Designing a minibinder against a Pseudomonas molecular chaperone

An exposed beta strand poses a two-part chemical problem. Its backbone needs hydrogen-bond partners in the right register, while its side chains, some greasy and some polar or charged, each need a compatible neighbor. The site on this Pseudomonas molecular chaperone was such a strand and its nearby loops, and the binder was a 67-residue miniprotein. All structures and binding changes here came from computation, not experiment.

Target: MRSLPLLLLASLLVLGQPARANVVIAGTRVVYPADKQEVTLQLSNVGEQPALVQAWIDDDENARSPNGSEAPFVIMPPIARIGPGKSQTLRIAYTGEQTPDERESVYWLNVLDVPPRPADIATKNYMQISIRSQIKLLFRPANLPGSADAAAGQLEWSLVAHAGKAALKVANPSRYHVSLSAVELEAGAKPVSAGGGMVGPGQELELPLDAPPVPPGQNVTVRYVWINDHGAAVPGSKRL

Starting binder: DLEEEYKRLLEIYKKYAPDASEEELEEFIEKLDEFIESLEDMEESEIPTIIKIPGGIYLDIYYVKKK

The two are predicted to dock like this:
């Protein structure tokens, strides 16, 4: 690595690469209606090699393994071998003793795809590289006010300033999570990106801008993209 | 061979994040360089080194020493 120039890496991309497993999750989130005994999620191996996968749910986005998970779900099966071109259905069941009914909760579903070990494992050092896909699991009580589709339009935006820089504050008064894949402030000729994030029910998020504070009285528009229950990117805007 | 491992990791990134921005790729390369430099002193561990790539994808990397 110390002697490998970036130019050599570019030339190797032309040569084609060894075939591998490639496990994909059907969808970018799971909505779990609280009145269901279980939901299903499909995994597909779209690669040319068998895959060994392990799936779990955690209440911490940053959890690194299934050990110590406290999330109130079980996945069946939690470990599977998926042949090339084959699929595996996961059954996900809520196991909590209490069923929250005031707001949507978020959990993180992990699928770890472990490639086969090299045949010459005993003769050299190597890296075992596992691909872990993480998607949101949204546990949604029945009969919440409003709807997930309406929640993005209910966001409350404001401008704030910190240390000579502008920032956007967004508050979510709804009972649903709103996932923002892109946020921009339009206050002149060029929009300024504020990145994105997820705003939980009753929560707020502050998005820094690389821009000076906006003068009082100037017309500004927040343009954003949110992700709906089906994983579709939906544009929205709000004049401040 | 570190050169081969570097190539593997970059190949995986391009396969799983083909639409990544130039800034995202540069961030990944920076993390990759840091990881590769650490390998000479690294011990085997049950805790992986984690490198995030766009789209909710993580590389969980376990370093295994020859026996």
């Amino acid at each position: 690595m110390r002697s490998l120039p970036l130019l050599l890496l570019a030339s190797l991309l032309v040569l084609g690469q060894p075939a591998r497993a490639n496990v994909v999750i059907a969808g970018t989130r799971v909505v779990y209606p609280a009145d269901k005994q279980e939901v299903t999620l499909q995994l597909s191996n779209v690669g040319e090699q068998p895959a060994l996968v392990q799936a779990w749910i955690d209440d911490d986005e940053n959890a690194r393994s299934p050990n110590g998970s406290e999330a109130p779900f079980v996945i069946m099966p939690p470990i599977a071998r998926i042949g090339p071109g084959k699929s595996q259905t996961l059954r996900i069941a809520y196991t909590g003793e209490q069923t929250p009914d005031e707001r949507e909760s978020v959990y993180w579903l992990n699928v770890l795809d472990v490639p086969p070990r090299p045949a010459d494992i005993a003769t050299k050092n190597y890296m075992q590289i596992s691909i872990r896909s993480q998607i949101k699991l949204l546990f949604r009580p029945a009969n919440l006010p409003g709807s997930a589709d309406a929640a993005a339009g209910q966001l409350e935006w404001s401008l704030v300033a910190h240390a000579g820089k502008a920032a956007l504050k967004v508050a979510n008064p709804s009972r649903y999570h709103v996932s923002l894949s892109a946020v921009e402030l339009e206050a002149g000729a060029k929009p300024v990106s504020a990145g994105g994030g997820m705003v939980g029910p009753g929560q707020e998020l502050e998005l820094p801008l690389d821009a000076p504070p906006v003068p009082p009285g100037q017309n500004v528009t927040v343009r954003y993209v949110w992700i709906n229950d089906h994983g579709a990117a939906v544009p929205g805007s709000k004049r401040l | 061979d570190l050169e081969e491992e570097y190539k593997r990791l970059l190949e995986i990134y391009k396969k799983y994040a083909p639409d990544a921005s130039e800034e995202e790729l540069e961030e990944f390369i920076e993390k990759l360089d840091e990881f590769i430099e650490s390998l000479e002193d690294m011990e085997e561990s049950e805790i992986p080194t984690i490198i995030k790539i766009p789209g909710g994808i993580y590389l969980d990397i376990y370093y295994v020493k020859k026996k």

In the starting model, the binder's second strand paired with the target through backbone hydrogen bonds from G56, Y58, D60, Y62 and V64. Its first helix lay over target M127, I129 and I131. Every substitution below was in the binder, and each variant was built on and compared with the baseline, the best design up to that point.

With E5P, I50V and G56N, computed binding went up, and this variant became the baseline. Each new residue kept its predecessor's contact: P5 in the first helix with target M127, V50 in the first strand with target R64, and N56 in a loop with the backbone of target Q134. Proline removed a charge beside a hydrophobic methionine, which may have helped, but the contacts did not explain the gain.

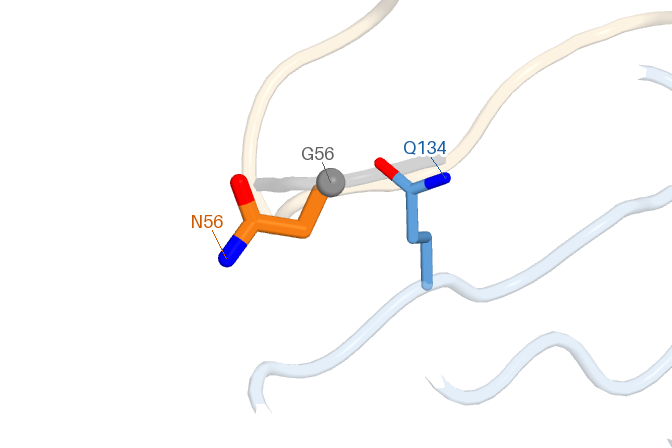
G56N beside target Q134, with the old residue in gray, the new one in orange and the target in blue. Dashes in these pictures mark polar contacts in a single prediction; the text follows the consensus of the predictions, so the two can differ.

F35G, P48H and Y58L lowered computed binding. Glycine, a poor helix former, gave up the contact that F35 in the second helix had made with target M127. L58 kept the strand pairing but could not replace the tyrosine's hydrogen bond to target Q134. H48, in the first strand, added contact with target R64. The pose also shifted, so no single cause stood out.

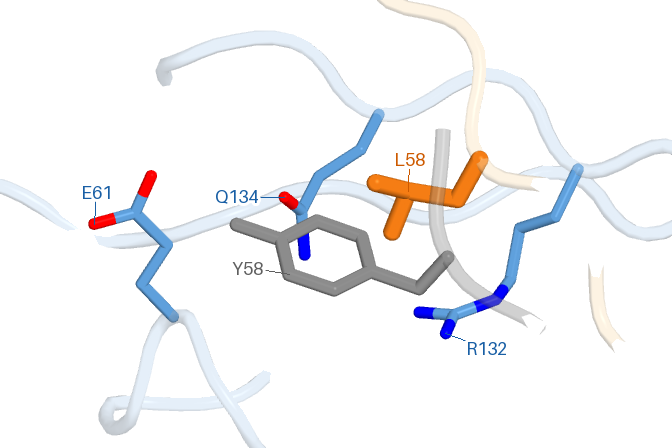
Y58L with target E61, R132 and Q134.

Computed binding fell with L2I, Y16H and D60F. Position 2 had no lasting target contact either way, and H16 in the first helix kept the tyrosine's neighbors while adding a hydrogen bond to target N22. F60 rested against target S130 and R132 but lacked the aspartate's salt bridge to R132. Losing that charge pair was a plausible cost.

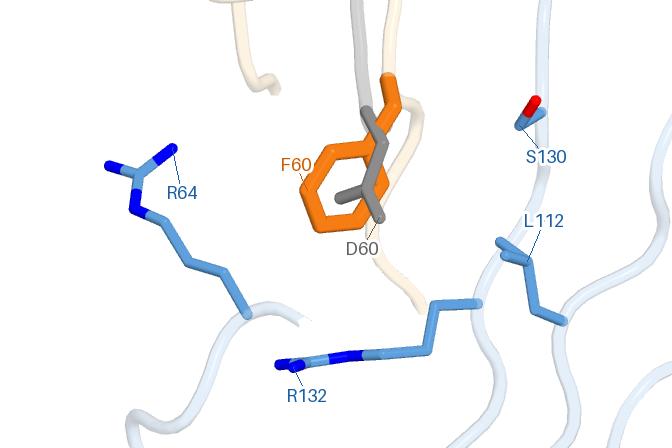
D60F with target R64, L112, S130 and R132.

The pair M42S and D60E raised computed binding and was carried forward. Loop position 42 stayed away from the target. Glutamate, one methylene longer than aspartate, kept the salt bridge to target R132 and also reached target R64. Binder Y63 meanwhile gained contact with target Y126 and M127. An acid between two arginines made chemical sense, although D60E was not tested alone.

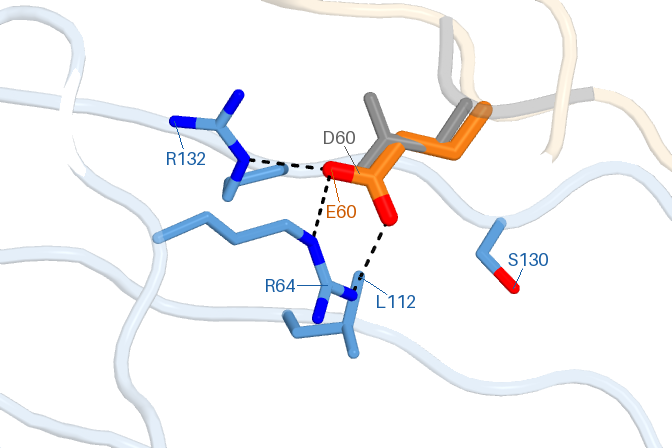
D60E with target R64, L112, S130 and R132.

I53M, G55N and I57K sent computed binding down. M53, in the first strand, only brushed target I131, and N55 stayed clear in its loop. K57 made a hydrogen bond to target S133, which isoleucine had merely grazed. Elsewhere, binder K15 lost target N22 and binder I61 lost target I129. Replacing a loop glycine can strain a turn, but the contacts left the cause open.

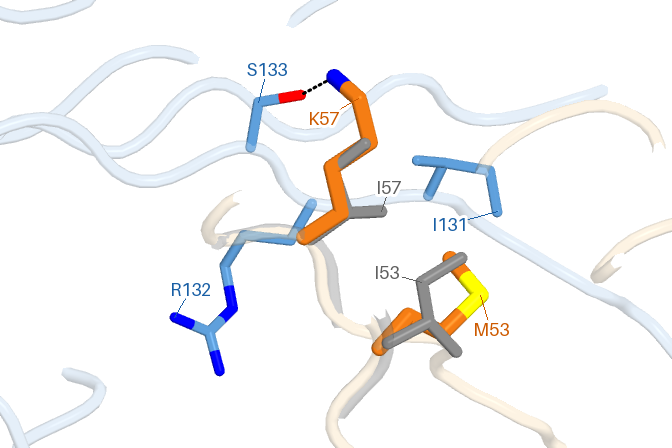
I57K and I53M with target I131, R132 and S133.

For K15I, F35L, I57V and L59M, computed binding dropped. I15 touched target N22 as lysine had, V57 remained peripheral, and M59 sat more firmly against target I131. However, L35 did not reach target M127, binder R8 lost its side-chain contact with M127, and binder Y58 let go of target Q134. Those losses may have outweighed the added contact.

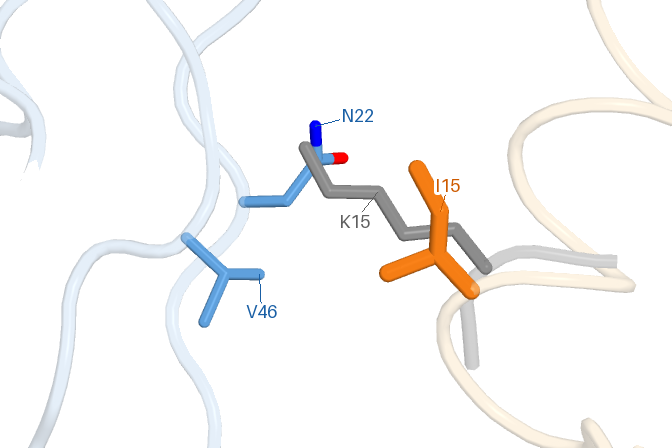
K15I with target N22 and V46, the old binder overlaid on the new pose.

Y63F with K66E also reduced computed binding. In the terminal loop, E66 kept the lysine's contacts with target T123, K124 and N125 despite the charge reversal. Y63 had hydrogen-bonded to target N125 and leaned on target Y126 and M127, whereas F63, lacking the hydroxyl, only touched N125. The hydroxyl may therefore have helped to seat the ring.

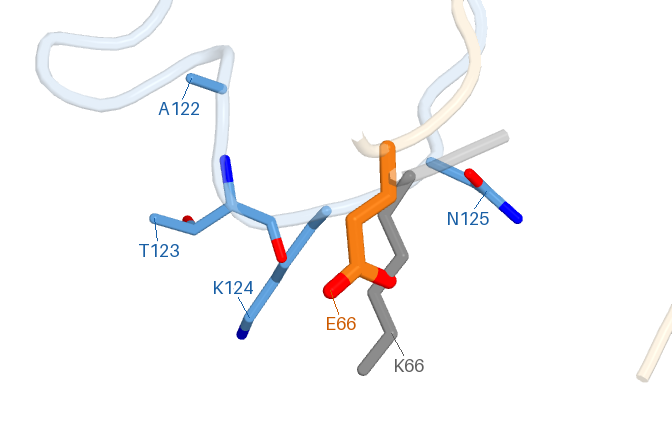
K66E with target A122, T123, K124 and N125.

I12D, E60H and Y63I brought computed binding down sharply. In the first helix, D12 gained a salt bridge to target R20 but gave up the isoleucine's hydrophobic contact with target I129. H60 hydrogen-bonded to target R132 but formed no salt bridge with either arginine. I63 lost the hydrogen bond to target N125 and hardly reached target Y126, and binder R8 came away from target M127. Several interactions thus weakened at once.

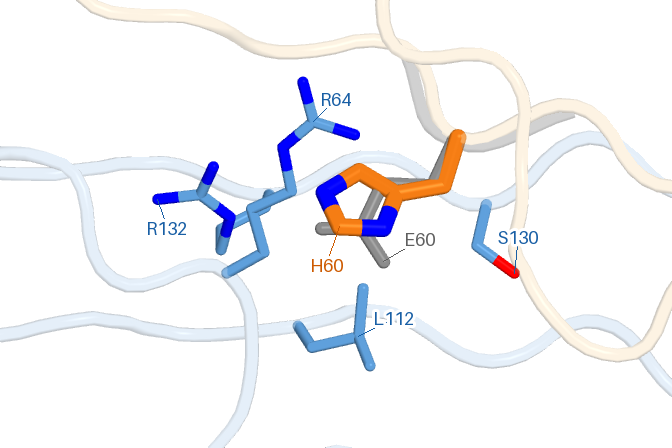
E60H with target R64, L112, S130 and R132.

Computed binding rose with I12T, I53M, I57K and Y62L, which together formed the new baseline. T12 made lighter contact with target I129 than isoleucine had, M53 was off the interface, and K57 stayed at its edge. L62 kept the backbone hydrogen bond to target Q128, so that pairing did not need a ring. Binder V50 regained target R64 and binder E60 settled against target S130, while binder F35 left target M127. These shifts gave no clear explanation. I53M and I57K had also appeared in a losing variant, showing how little a combined result says about each part.

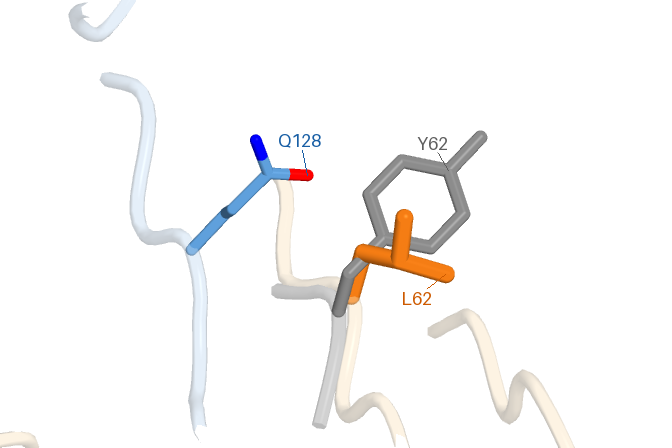
Y62L with target Q128.

T12I and Y63L caused a large fall in computed binding. I12 restored contact with target I129 and also touched target R20. L63 kept only target M127, losing the tyrosine's hold on target N125 and Y126. Binder P5 and R8 both left M127, and the start of the first helix met leucines near the target's N terminus. Since isoleucine had served at position 12 in earlier baselines, Y63L was the likelier cause.

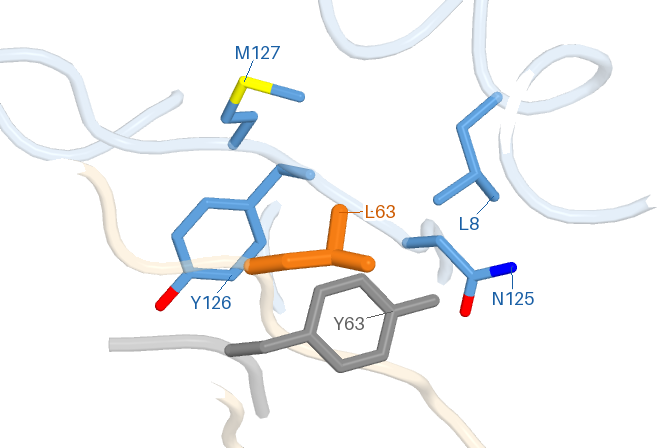
Y63L with target L8, N125, Y126 and M127.

After L59V and L62I, computed binding was lower. Both positions, in the pairing strand, behaved as before: V59 skimmed target I129, S130 and I131, and I62 held its backbone bond to target Q128. Binder E60 lost its side-chain contact with target S130. Beta-branched residues generally suit strands, but this pair brought no benefit, and the contacts said little about why.

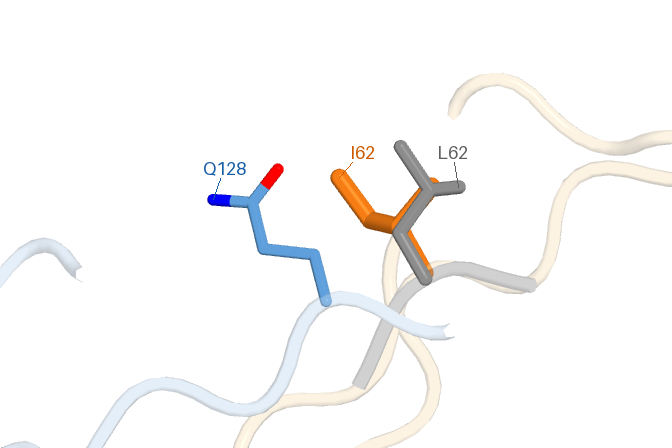
L62I with target Q128.

Computed binding went down steeply with K57Q and Y63P. Q57 made closer contact than lysine, touching target I131 and hydrogen-bonding to target S133. P63 lost the bond to target N125 and scarcely met target Y126 and M127. Proline also has no backbone NH and fits poorly within a strand, so it probably cost more than the glutamine could repay.

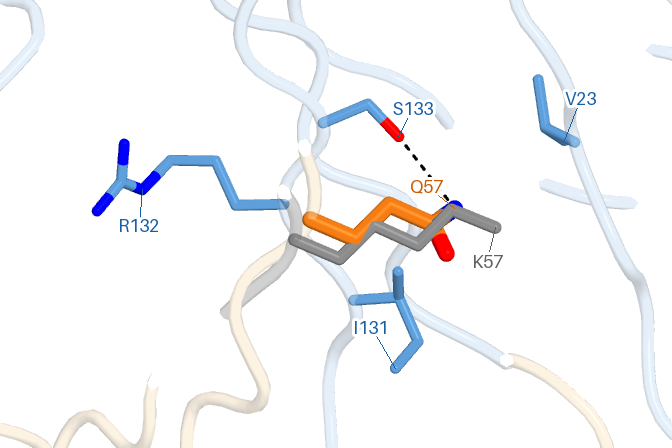
K57Q with target V23, I131, R132 and S133.

E60D and V64S left computed binding essentially unchanged, and the baseline was retained. D60 kept the salt bridge to target R132 but lost the glutamate's side-chain contacts with target L112 and S130. S64 preserved the valine's contacts with target Y126 and added a hydrogen bond to it. Either both substitutions were tolerated or their effects canceled.

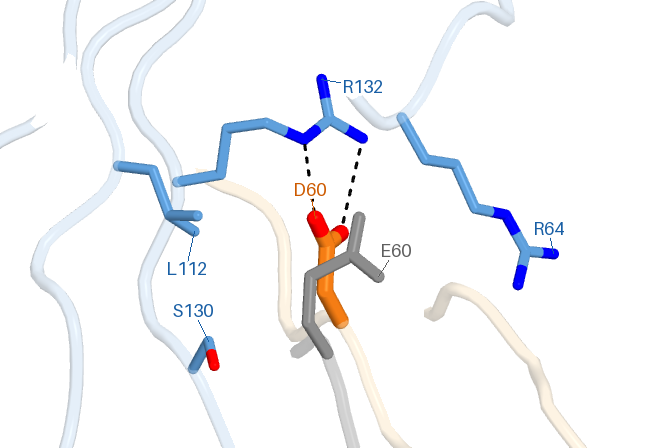
E60D with target R64, L112, S130 and R132.

The combination P5T, R8F, Y63Q and K66R lowered computed binding greatly. T5 still touched target M127. F8, in the first helix, covered target M127 and I129 but could not make the arginine's hydrogen bond to the M127 backbone. Q63 traded the tyrosine's contacts for a backbone bond to target Q128, binder V64 lost its pairing with target Y126, and R66 lost the lysine's contacts with the target loop. This end of the strand appeared to have slipped from its register.

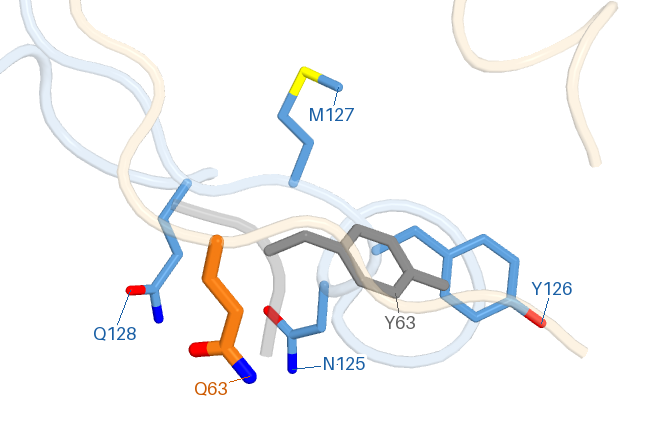
Y63Q with target N125, Y126, M127 and Q128.

With L9G and K15E, computed binding declined. E15 formed a salt bridge to target R20, which the like-charged lysine had only approached. Glycine, however, removed the leucine side chain that had covered target M127 and I129, and may have loosened the first helix. An exposed salt bridge was probably poor compensation for that hydrophobic contact.

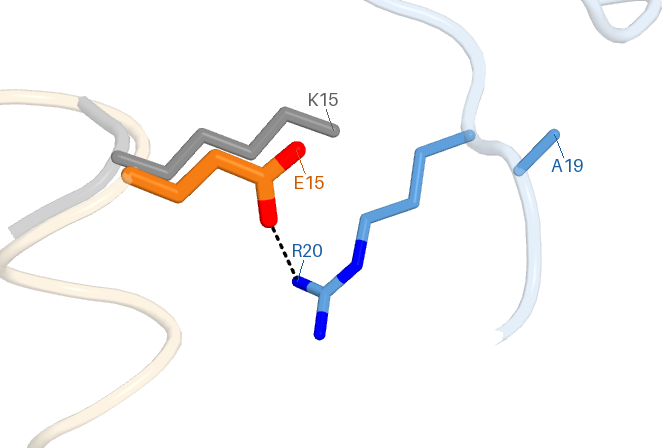
K15E with target A19 and R20.

K57P and L62W produced a large drop in computed binding. P57 remained marginal to target I131, R132 and S133, and W62 kept the backbone bond to target Q128, so the contacts did not account for the drop. Proline may have distorted the start of the pairing strand, or tryptophan may have been too bulky.

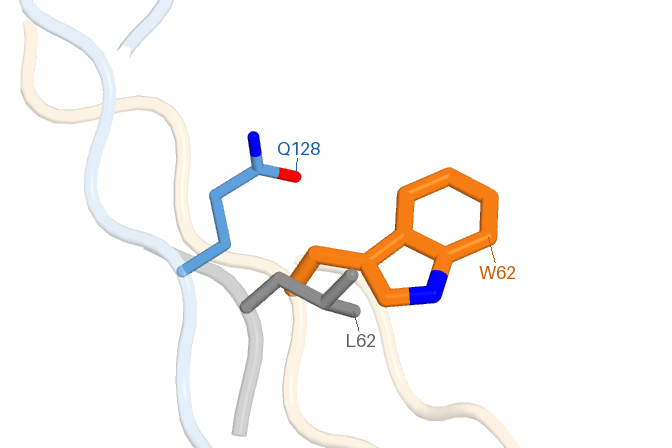
L62W with target Q128.

The best design overall carried E5P, I12T, M42S, I50V, I53M, G56N, I57K, D60E and Y62L. Its computed binding was far above that of the starting binder, and its interface was predicted with confidence.

Final binder: DLEEPYKRLLETYKKYAPDASEEELEEFIEKLDEFIESLEDSEESEIPTVIKMPGNKYLEILYVKKK

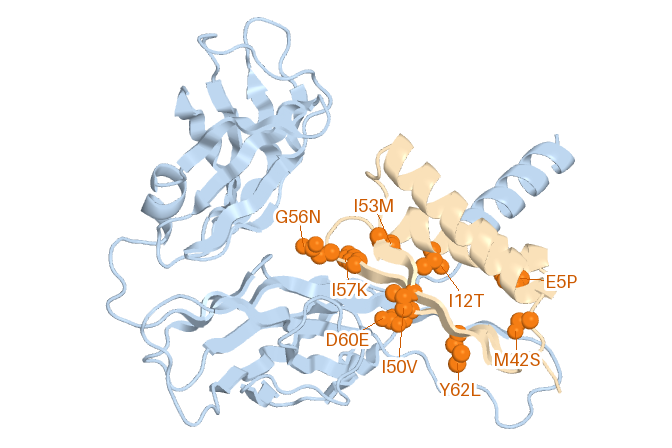
The final complex, with the target in pale blue, the binder in pale orange and side chains changed from the start as orange spheres.

The predictions favored a binder strand paired along target Y126 to Q134 through the backbones of positions 56, 58, 60, 62 and 64, with K66 against the neighboring target loop. Tyrosine was preferred at binder position 63, where it hydrogen-bonded to target N125 and lay against target Y126 and M127. Every variant that replaced it lost computed binding, least severely with phenylalanine, although all carried other substitutions. Position 60 favored an acid, glutamate or aspartate, facing target R132, and Y58 supplied a ring against target R132 and Q134.

Over the hydrophobic row of target M127, I129 and I131, the models favored helix cover from binder P5, R8, L9 and Y16, with R8 also bonding to the target backbone. Binder positions 12, 57 and 62 accepted more than one kind of side chain. The predictions argued against proline in the pairing strand, glycine at helix positions facing the target, an uncharged residue at position 60, and giving up central contacts for a new salt bridge at the rim.